The binder covers one face of the β-sheet of the small ribosomal subunit protein bS6 from Bacillota, along with an adjoining loop and the edge of a helix. This surface mixes aliphatic and aromatic side chains with charged ones.

Target sequence: MNKYEAMYVITPELEDEAVKGIIEKYTGIITANGGEIEKVDEWGRRRLAYPINYKTEGYYVLTTFAAASELPRELERNLNNDEGILRFLVVRQNG

Starting binder, a 77-residue minibinder: GKEVEIFFPEEELENIELPIAMALRKAGKEPEFVENGIIVTFTKEYLERFLSIVEQKDIDISEEVYQKVKEELEKLQ

Computed backbone of the complex, before any changes:
């Protein structure tokens, strides 16, 4: 089991109920694939302090979890196919 | 503690937005917007975390920025 951090940014167009549903979806994908959630840190709606192309805000979620090395690829595949997700990054923690 | 400022050109912002956010978490200072990019203030710990993410995920940044990050980390030793 390795430790991972996943940050994903939910489109600002979704209302709170739909945002909650997305967070539950991704915690569920992690646990269904044998991962263990350490923390789900909802940063909330954030306006970016620097310009990025088309979007200047989104709903940021940082999830820390333990998983086998195969899970991050499955998680990334789901995030990449999700129209509600503007951006994501999944990194392995050292140590 | 000790801090350093790193300039990131506008062209790189799309690639580094999440790496910066994940490195700084909620505790980091807001970036300073300048004419052709941003200036981000890092502690040693945050800059090390940023570099680790860049290297792990092969984040596309210029060689100039990469070398600057490594140089500033050496100054913080």
């Amino acid at each position: 089991m390795n430790k991972y951090e996943a940050m994903y940014v939910i489109t600002p167009e979704l209302e709170d109920e739909a945002v909650k549903g997305i967070i539950e979806k991704y915690t569920g994908i992690i646990t269904a694939n044998g991962g263990e959630i350490e923390k789900v840190d909802e940063w909330g709606r954030r306006r970016l302090a620097y310009p990025i192309n088309y979007k200047t805000e989104g709903y940021y979620v940082l999830t820390t979890f333990a998983a086998a090395s195969e899970l991050p690829r499955e998680l990334e595949r789901n995030l990449n196919n999700d129209e509600g997700i503007l951006r994501f990054l999944v990194v392995r923690q050292n140590g | 503690g000790k801090e350093v400022e790193i300039f990131f050109p506008e062209e790189e912002l799309e690639n580094i937005e999440l790496p910066i956010a994940m490195a700084l978490r909620k505790a980091g200072k807001e970036p300073e917007f300048v004419e052709n990019g941003i200036i981000v203030t890092f502690t040693k710990e945050y800059l090390e975390r940023f570099l680790s993410i860049v290297e792990q995920k092969d984040i596309d940044i210029s060689e100039e920025v990469y070398q600057k990050v490594k140089e500033e980390l050496e100054k913080l030793q």

Nothing here is measured in the lab: all structures and outcomes are computed predictions. Each variant is built on the best design so far, called the reference, and compared with it. Edited residues always belong to the binder, and the partners they touch belong to the target.

The first variant combines F33->W, in the second strand, with I53->L, in the second helix. F33 only grazes P51, and I53 rests on V91. These edits in the binding region are predicted to strongly disfavor binding. W33 lies against L48, A49 and Y50, and L53 keeps V91, but the pose shifts and binder R25 trades its salt bridge with target E5 for one with D41. The larger ring may displace the binder, though neither edit is tested alone.

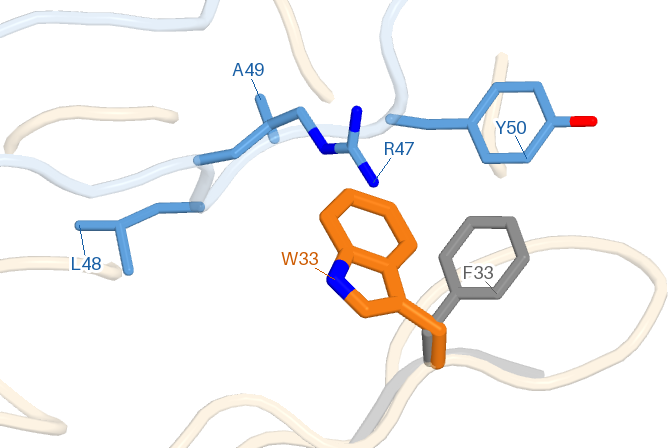
F33->W near target R47, L48, A49 and Y50, with the old binder laid onto the new pose; in close-ups the old side chain is gray, the new one orange and target residues blue. The close-ups each come from a single predicted structure, whose polar contacts are dashed; a bond that most other predictions lack is treated as absent in the text.

Next come E17->R, I53->A and Q56->N. E17, in the first helix, touches Y50 and hydrogen-bonds to Y60. I53 and Q56 both lie on V91, and Q56 also bonds to the backbone of R92. Compared with the reference, the edits produce much looser predicted binding. No reliable pose emerges, so the cause is open, although shortening both side chains over V91 could remove support.

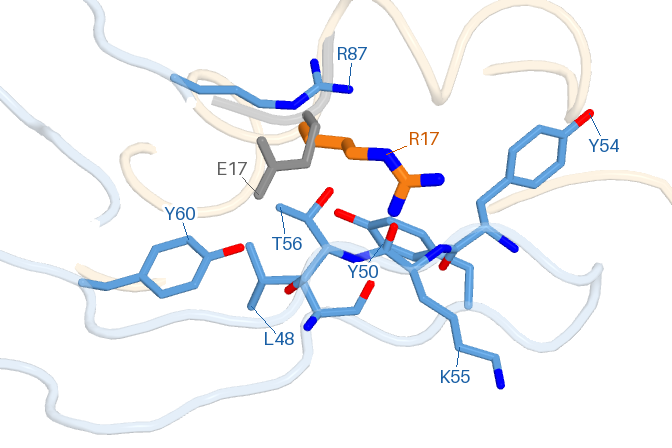
E17->R with target L48, Y50, Y54, Y60 and R87.

L18->E is paired with I38->Y. L18, in the first helix, nestles among M7, R87, F88 and L89, while I38, in the third strand, touches Y50. The bottom line is far poorer predicted binding. E18 forms a salt bridge with R87 but gives up F88 and L89, and Y38 meets A49 instead of Y50. An ion pair probably cannot repay the cost of putting a carboxylate on this largely nonpolar patch.

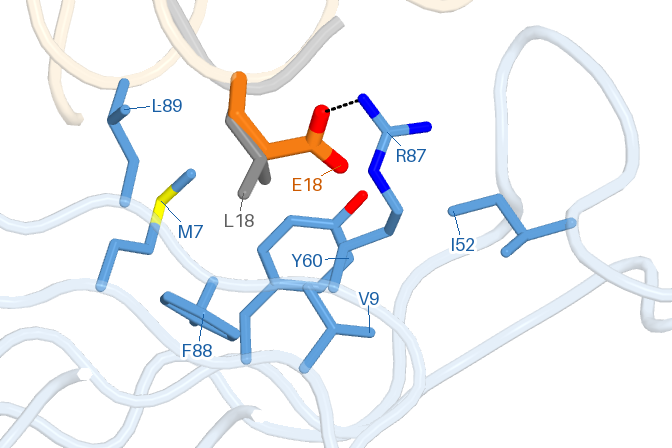
L18->E with target M7, V9, R87, F88 and L89.

L13->Y and E17->R change two first-helix residues, one lying on P51 and the other on Y50 and Y60. Following these edits, the modelled complex shows essentially unchanged binding, and the reference stays. Y13 only brushes L48, while R17 keeps a hydrogen bond to Y60 and leans on R87. That retained bond may help explain why the charge reversal is tolerated here.

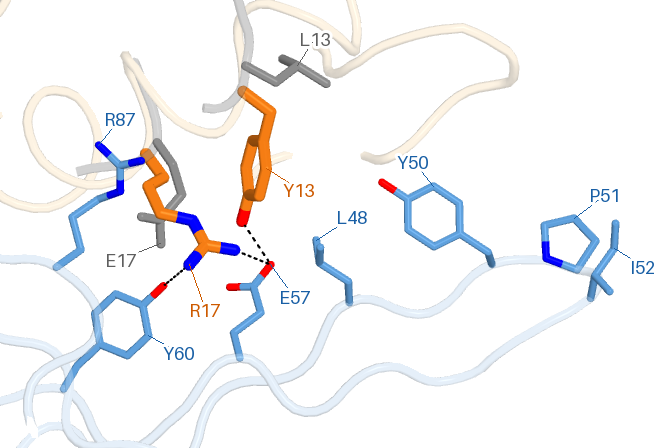
E17->R and L13->Y with target L48, Y50, P51, Y60 and R87.

E14->P and E30->P introduce two prolines. E14, in the first helix, forms a salt bridge with R87, and E30, in a loop, has no lasting target contact. Scoring suggests better binding, and this variant becomes the reference. P14 rests on Y50 and its backbone hydrogen-bonds to Y50 and R87, while P30 stays clear of the target. The new contacts, a stiffer backbone or the removal of two negative charges could each contribute.

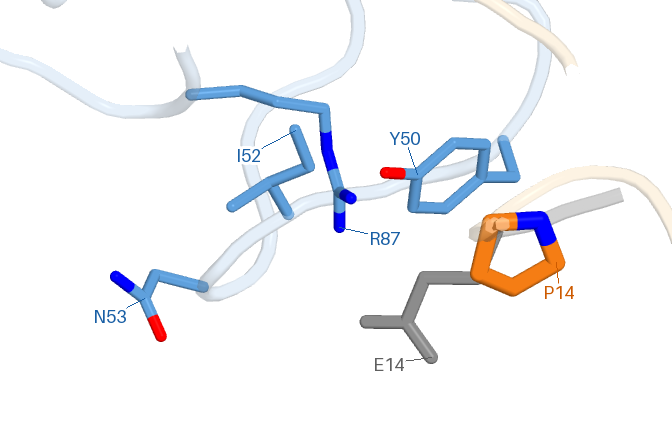
E14->P with target Y50, I52, N53 and R87.

The next variant carries P14->K, R25->K and F33->R. In the reference, P14 engages Y50 and R87, loop residue R25 pairs with E5 and touches W43, and F33 lies on R47 and A49. With these edits, the binder is predicted to end up binding better, and all three are carried forward. K14 only skims I52, K25 keeps E5 and W43 while adding L62, and R33 lies against Y50. Lysine may fit better beside W43, and arginine can stack on a tyrosine ring, but the credit cannot be divided. In this new reference, binder E17 also forms a salt bridge with target R87, and binder K26 forms one with target D41.

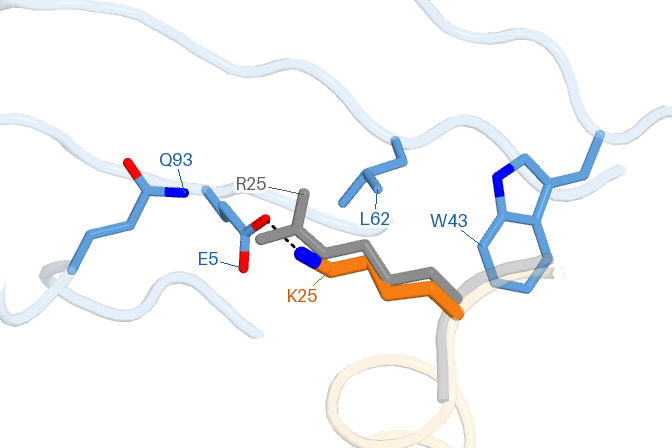
R25->K with target E5, W43, L62 and Q93.

E17->R is now combined with Q56->E. Besides pairing with R87, E17 touches L48, Y50, I52 and Y60 and hydrogen-bonds to Y60. Q56 lies on V91 and R92. These interface edits are predicted to disfavor binding. E56 keeps the glutamine's contacts, but R17 loses Y60 and puts a positive charge close to R87. Unlike the earlier R17 variant that held level, this one gives up both a salt bridge and the Y60 bond, which may explain the difference.

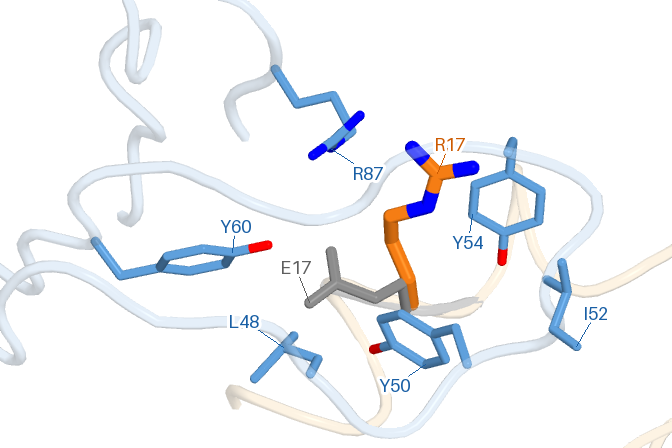
E17->R with target L48, Y50, I52, Y54, Y60 and R87.

M22->W and K57->F bring in two aromatic rings. M22, in the first helix, lies across E5, M7, L89 and V91. K57, in the second, pairs with E76, touches L89 and V91, and bonds to the backbone of V90. Relative to the reference, the computed binding is much looser, and no trustworthy pose is found. Phenylalanine cannot make the lysine's polar bonds, and tryptophan may crowd the sheet, but both explanations are conjecture.

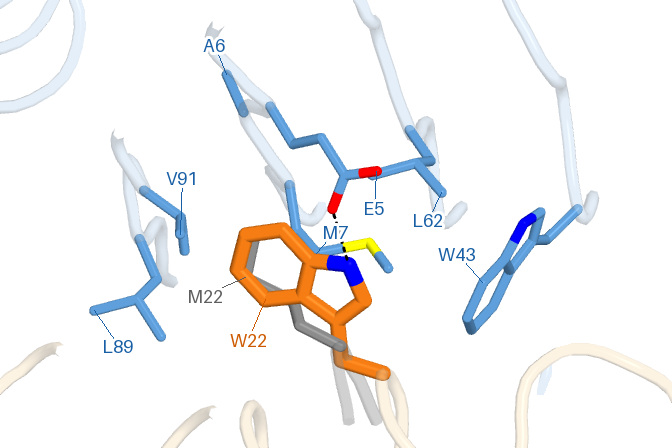
M22->W with target E5, M7, W43, L62, L89 and V91.

Another variant joins E17->Y, M22->L and Q56->E. E17 bonds to Y60 and R87, M22 spans the sheet from E5 to V91, and Q56 meets V91 and R92. The net result is poorer predicted binding. Y17 lies along the target loop but makes neither polar bond, L22 reaches only M7 and L89, and E56 keeps the old contacts. The lost bonds and leucine's shorter reach are both plausible costs.

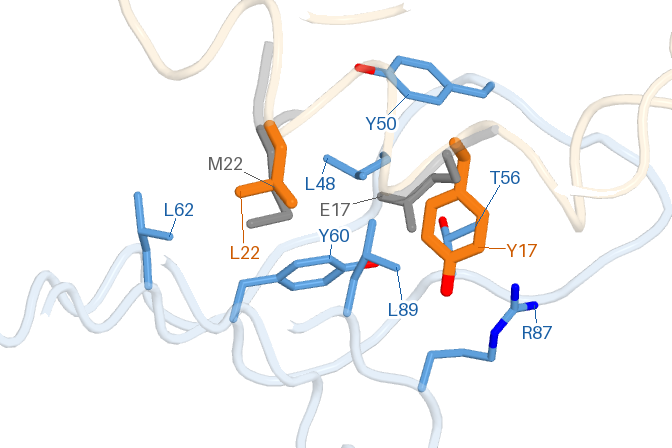
E17->Y and M22->L with target L48, Y50, Y60, R87 and L89.

K14->R and K57->R both conserve charge. K14 has only a glancing contact with I52, whereas K57 engages E76, L89, V90 and V91. After these edits, the complex shows about the same predicted binding, so the lysines stay. R14 settles on I52, and R57 keeps the E76 salt bridge and its contacts with L89 and V91, though not the V90 bond. A long, positive side chain seems to be what matters at 57.

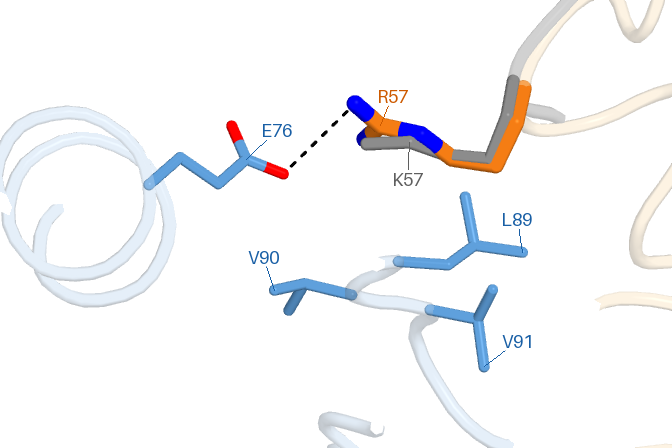
K57->R with target E76, L89, V90 and V91.

E17->A, I38->G and Q56->E follow. E17 bridges the target loop, Y60 and R87, I38 touches Y50, and Q56 lies on V91 and R92. Scoring suggests much poorer binding. A17 hardly reaches L48 or R87, G38 has no stable contact, and E56 stays on its partners. The pose shifts, and binder R49 pairs with target E5. Removing two side chains from around Y50 probably unseats that side of the interface, and glycine may also weaken the binder's strand.

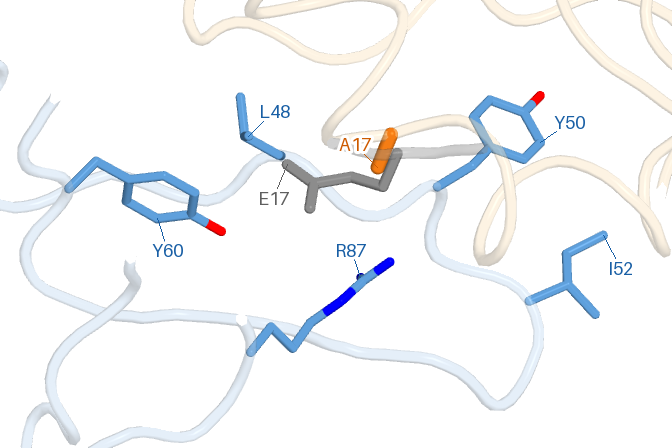
E17->A with target L48, Y50, I52, Y60 and R87.

K26->I is tried with Q56->E. K26, in a loop, pairs with D41 and rests on W43, while Q56 bonds to the backbone of R92. Here the binder is expected to end up binding worse. I26 keeps W43 but cannot pair with D41, and E56 again preserves its contacts. The lost salt bridge is the visible cost, although Q56->E is never tested alone and may share the blame.

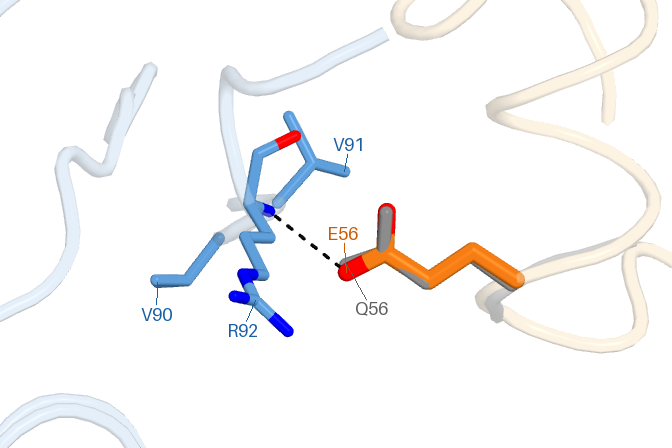
Q56->E with target V90, V91 and R92.

L18->E and A21->L alter neighboring turns of the first helix. L18 sits among M7, Y60, R87, F88 and L89, and A21 touches W43. In the binding region, these edits are predicted to disfavor binding heavily. E18 again pairs with R87, this time losing Y60 and F88, while L21 reaches M7, W43 and Y60. Partly burying a charge is the likely problem, and the larger residue at 21 may also hold the helix off the sheet.

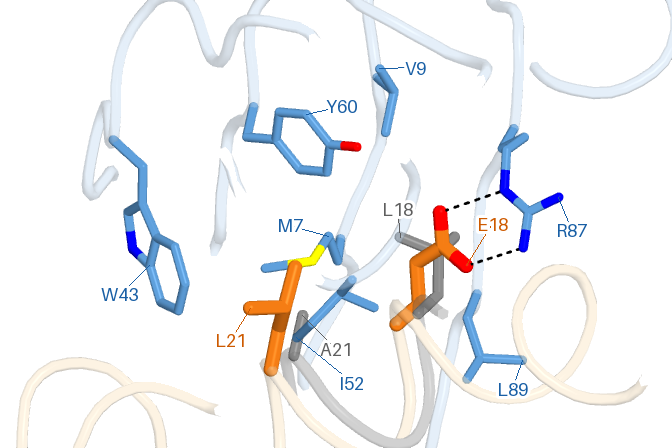
L18->E and A21->L with target M7, W43, Y60, R87 and L89.

L18->F comes with K25->M. L18 occupies the patch around M7 and L89, and K25 pairs with E5 while touching W43 and L62. Set against the reference, the variant gives much looser modelled binding. F18 gains V9 but loses Y60, and M25 retains only W43. Binder E17 also stops resting on target Y60, and binder A21 leaves target W43. The ring may wedge the helix out of position, on top of the lost lysine salt bridge.

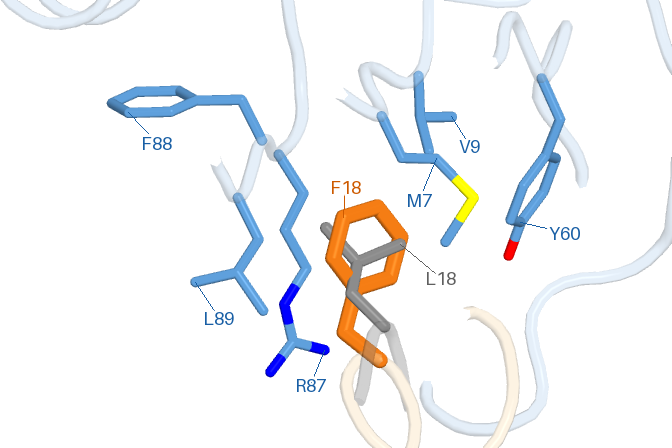
L18->F with target M7, V9, Y60, R87, F88 and L89.

K26->A and K57->D replace the lysines that pair with D41 and E76, respectively. The overall prediction is far poorer binding. A26 makes no persistent contact, and D57 touches only L89. Two salt bridges disappear together, and aspartate brings a negative charge toward the acidic E76, which probably adds to the loss.

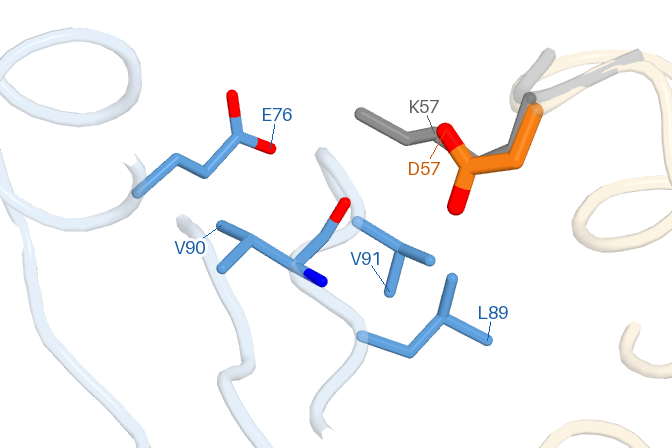
K57->D with target E76, L89, V90 and V91.

E17->W, L18->M and P19->M rewrite three consecutive helix positions. E17 bonds to Y60 and R87, L18 sits on the central patch, and P19 touches L89. Following the edits, the complex shows severely impaired predicted binding. W17 lies against L48, Y50, T56, Y60 and R87 without the polar bonds, M18 trades Y60 for V9, and M19 scarcely meets L89. Nonpolar bulk seems a poor substitute for the original fit, and losing the proline may alter the helix's shape.

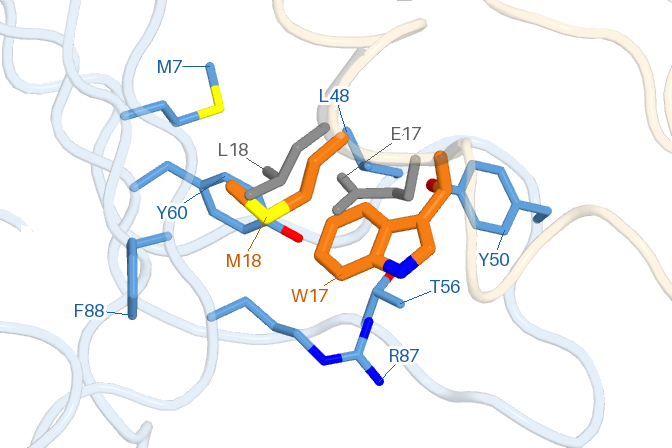
E17->W and L18->M with target M7, L48, Y50, Y60, R87 and F88.

L18->F is next paired with K26->G. L18 touches M7, Y60 and the strand from R87 to L89, while K26 holds D41 and W43. Scoring points to much poorer binding. F18 keeps all the leucine's partners and adds V9, so its contacts do not explain the drop. G26 loses D41 and only brushes W43. Both F18 variants also remove a lysine salt bridge, which leaves the ring's own effect unresolved.

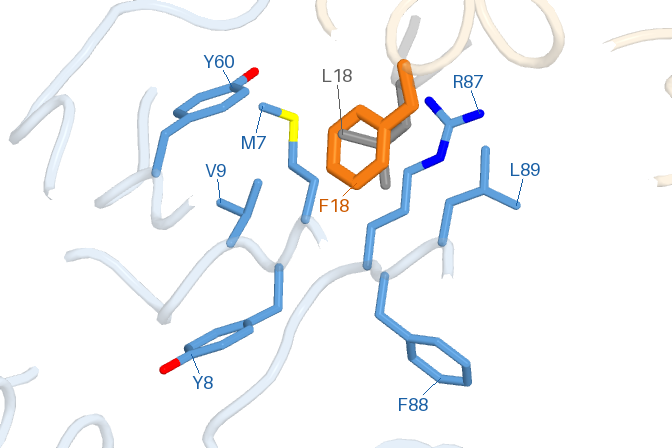
L18->F with target M7, V9, Y60, R87, F88 and L89.

M22->W is combined with K25->R. M22 lies on E5, M7, L89 and V91, and K25 engages E5, W43 and L62. With this pair, the binder is predicted to end up binding far worse. W22 hydrogen-bonds to E5 and keeps the other partners, and R25 matches the lysine's contacts. However, binder A21 loses target W43, and binder K57 loses target V91. Since arginine at 25 was present in earlier references, the rigid indole is the likelier cause, perhaps by propping the surfaces apart.

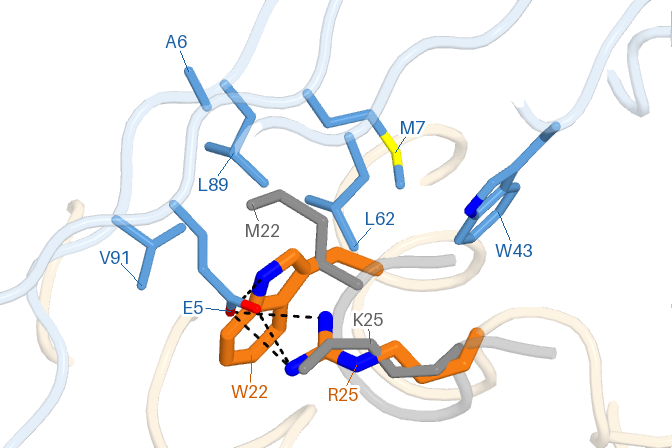
M22->W and K25->R with target E5, M7, W43, L62, L89 and V91.

K14->R, E17->R and K57->M are applied together. K14 skims I52, E17 pairs with R87, and K57 pairs with E76. These edits to the binding region are predicted to strongly disfavor binding, and the complex has no dependable pose. R14 was tolerated in an earlier variant, so the more probable cause is removing the charge partners of both R87 and E76.

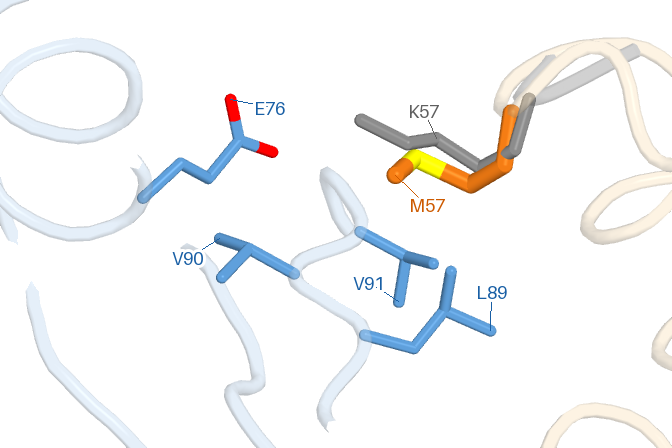
K57->M with target E76, L89, V90 and V91, with the variant laid onto the earlier design's pose.

The best design overall is the sixth variant, which differs from the start by E14->K, R25->K, E30->P and F33->R. It is predicted to bind better than the starting binder, and its interface is modelled with confidence.

Final sequence: GKEVEIFFPEEELKNIELPIAMALKKAGKPPERVENGIIVTFTKEYLERFLSIVEQKDIDISEEVYQKVKEELEKLQ

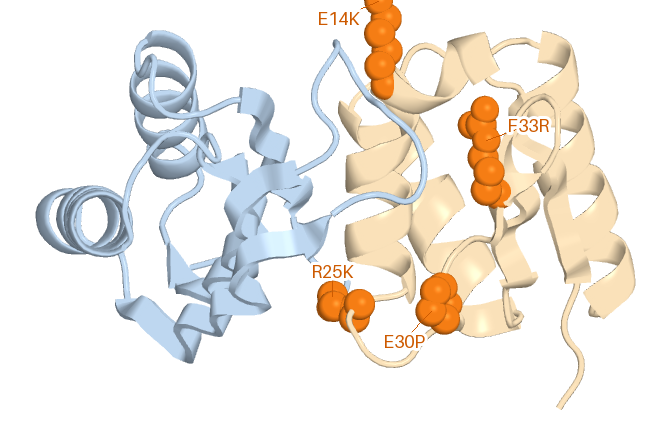
The whole final complex, with the target pale blue, the binder pale orange and the side chains that differ from the start shown as orange spheres.

Because every variant changes several residues, the preferences of single positions are inferences. The predictions favor a close-fitting nonpolar center over target M7, L89 and V91, with binder leucine at 18 and methionine at 22, supported by P19, a small A21 and I53. Around it they favor matched charges: binder glutamate at 17 for target R87 and the Y60 hydrogen bond, lysines at 25 and 26 for target E5 and D41 beside W43, and lysine or arginine at 57 for target E76. Binder L13, R33 and I38 cover target Y50, and binder Q56 bonds to the backbone of target R92. Position 14 appears more permissive.

The variants that fare poorly in the predictions put a charge at 18, add bulk at 18, 21 or 22, strip side chains from around target Y50, or remove the positive charge at 25, 26 or 57. Glutamate at 56 never appears in an improved design. On this surface, the predictions favor preserving fit and charge pairing over adding contacts with larger side chains.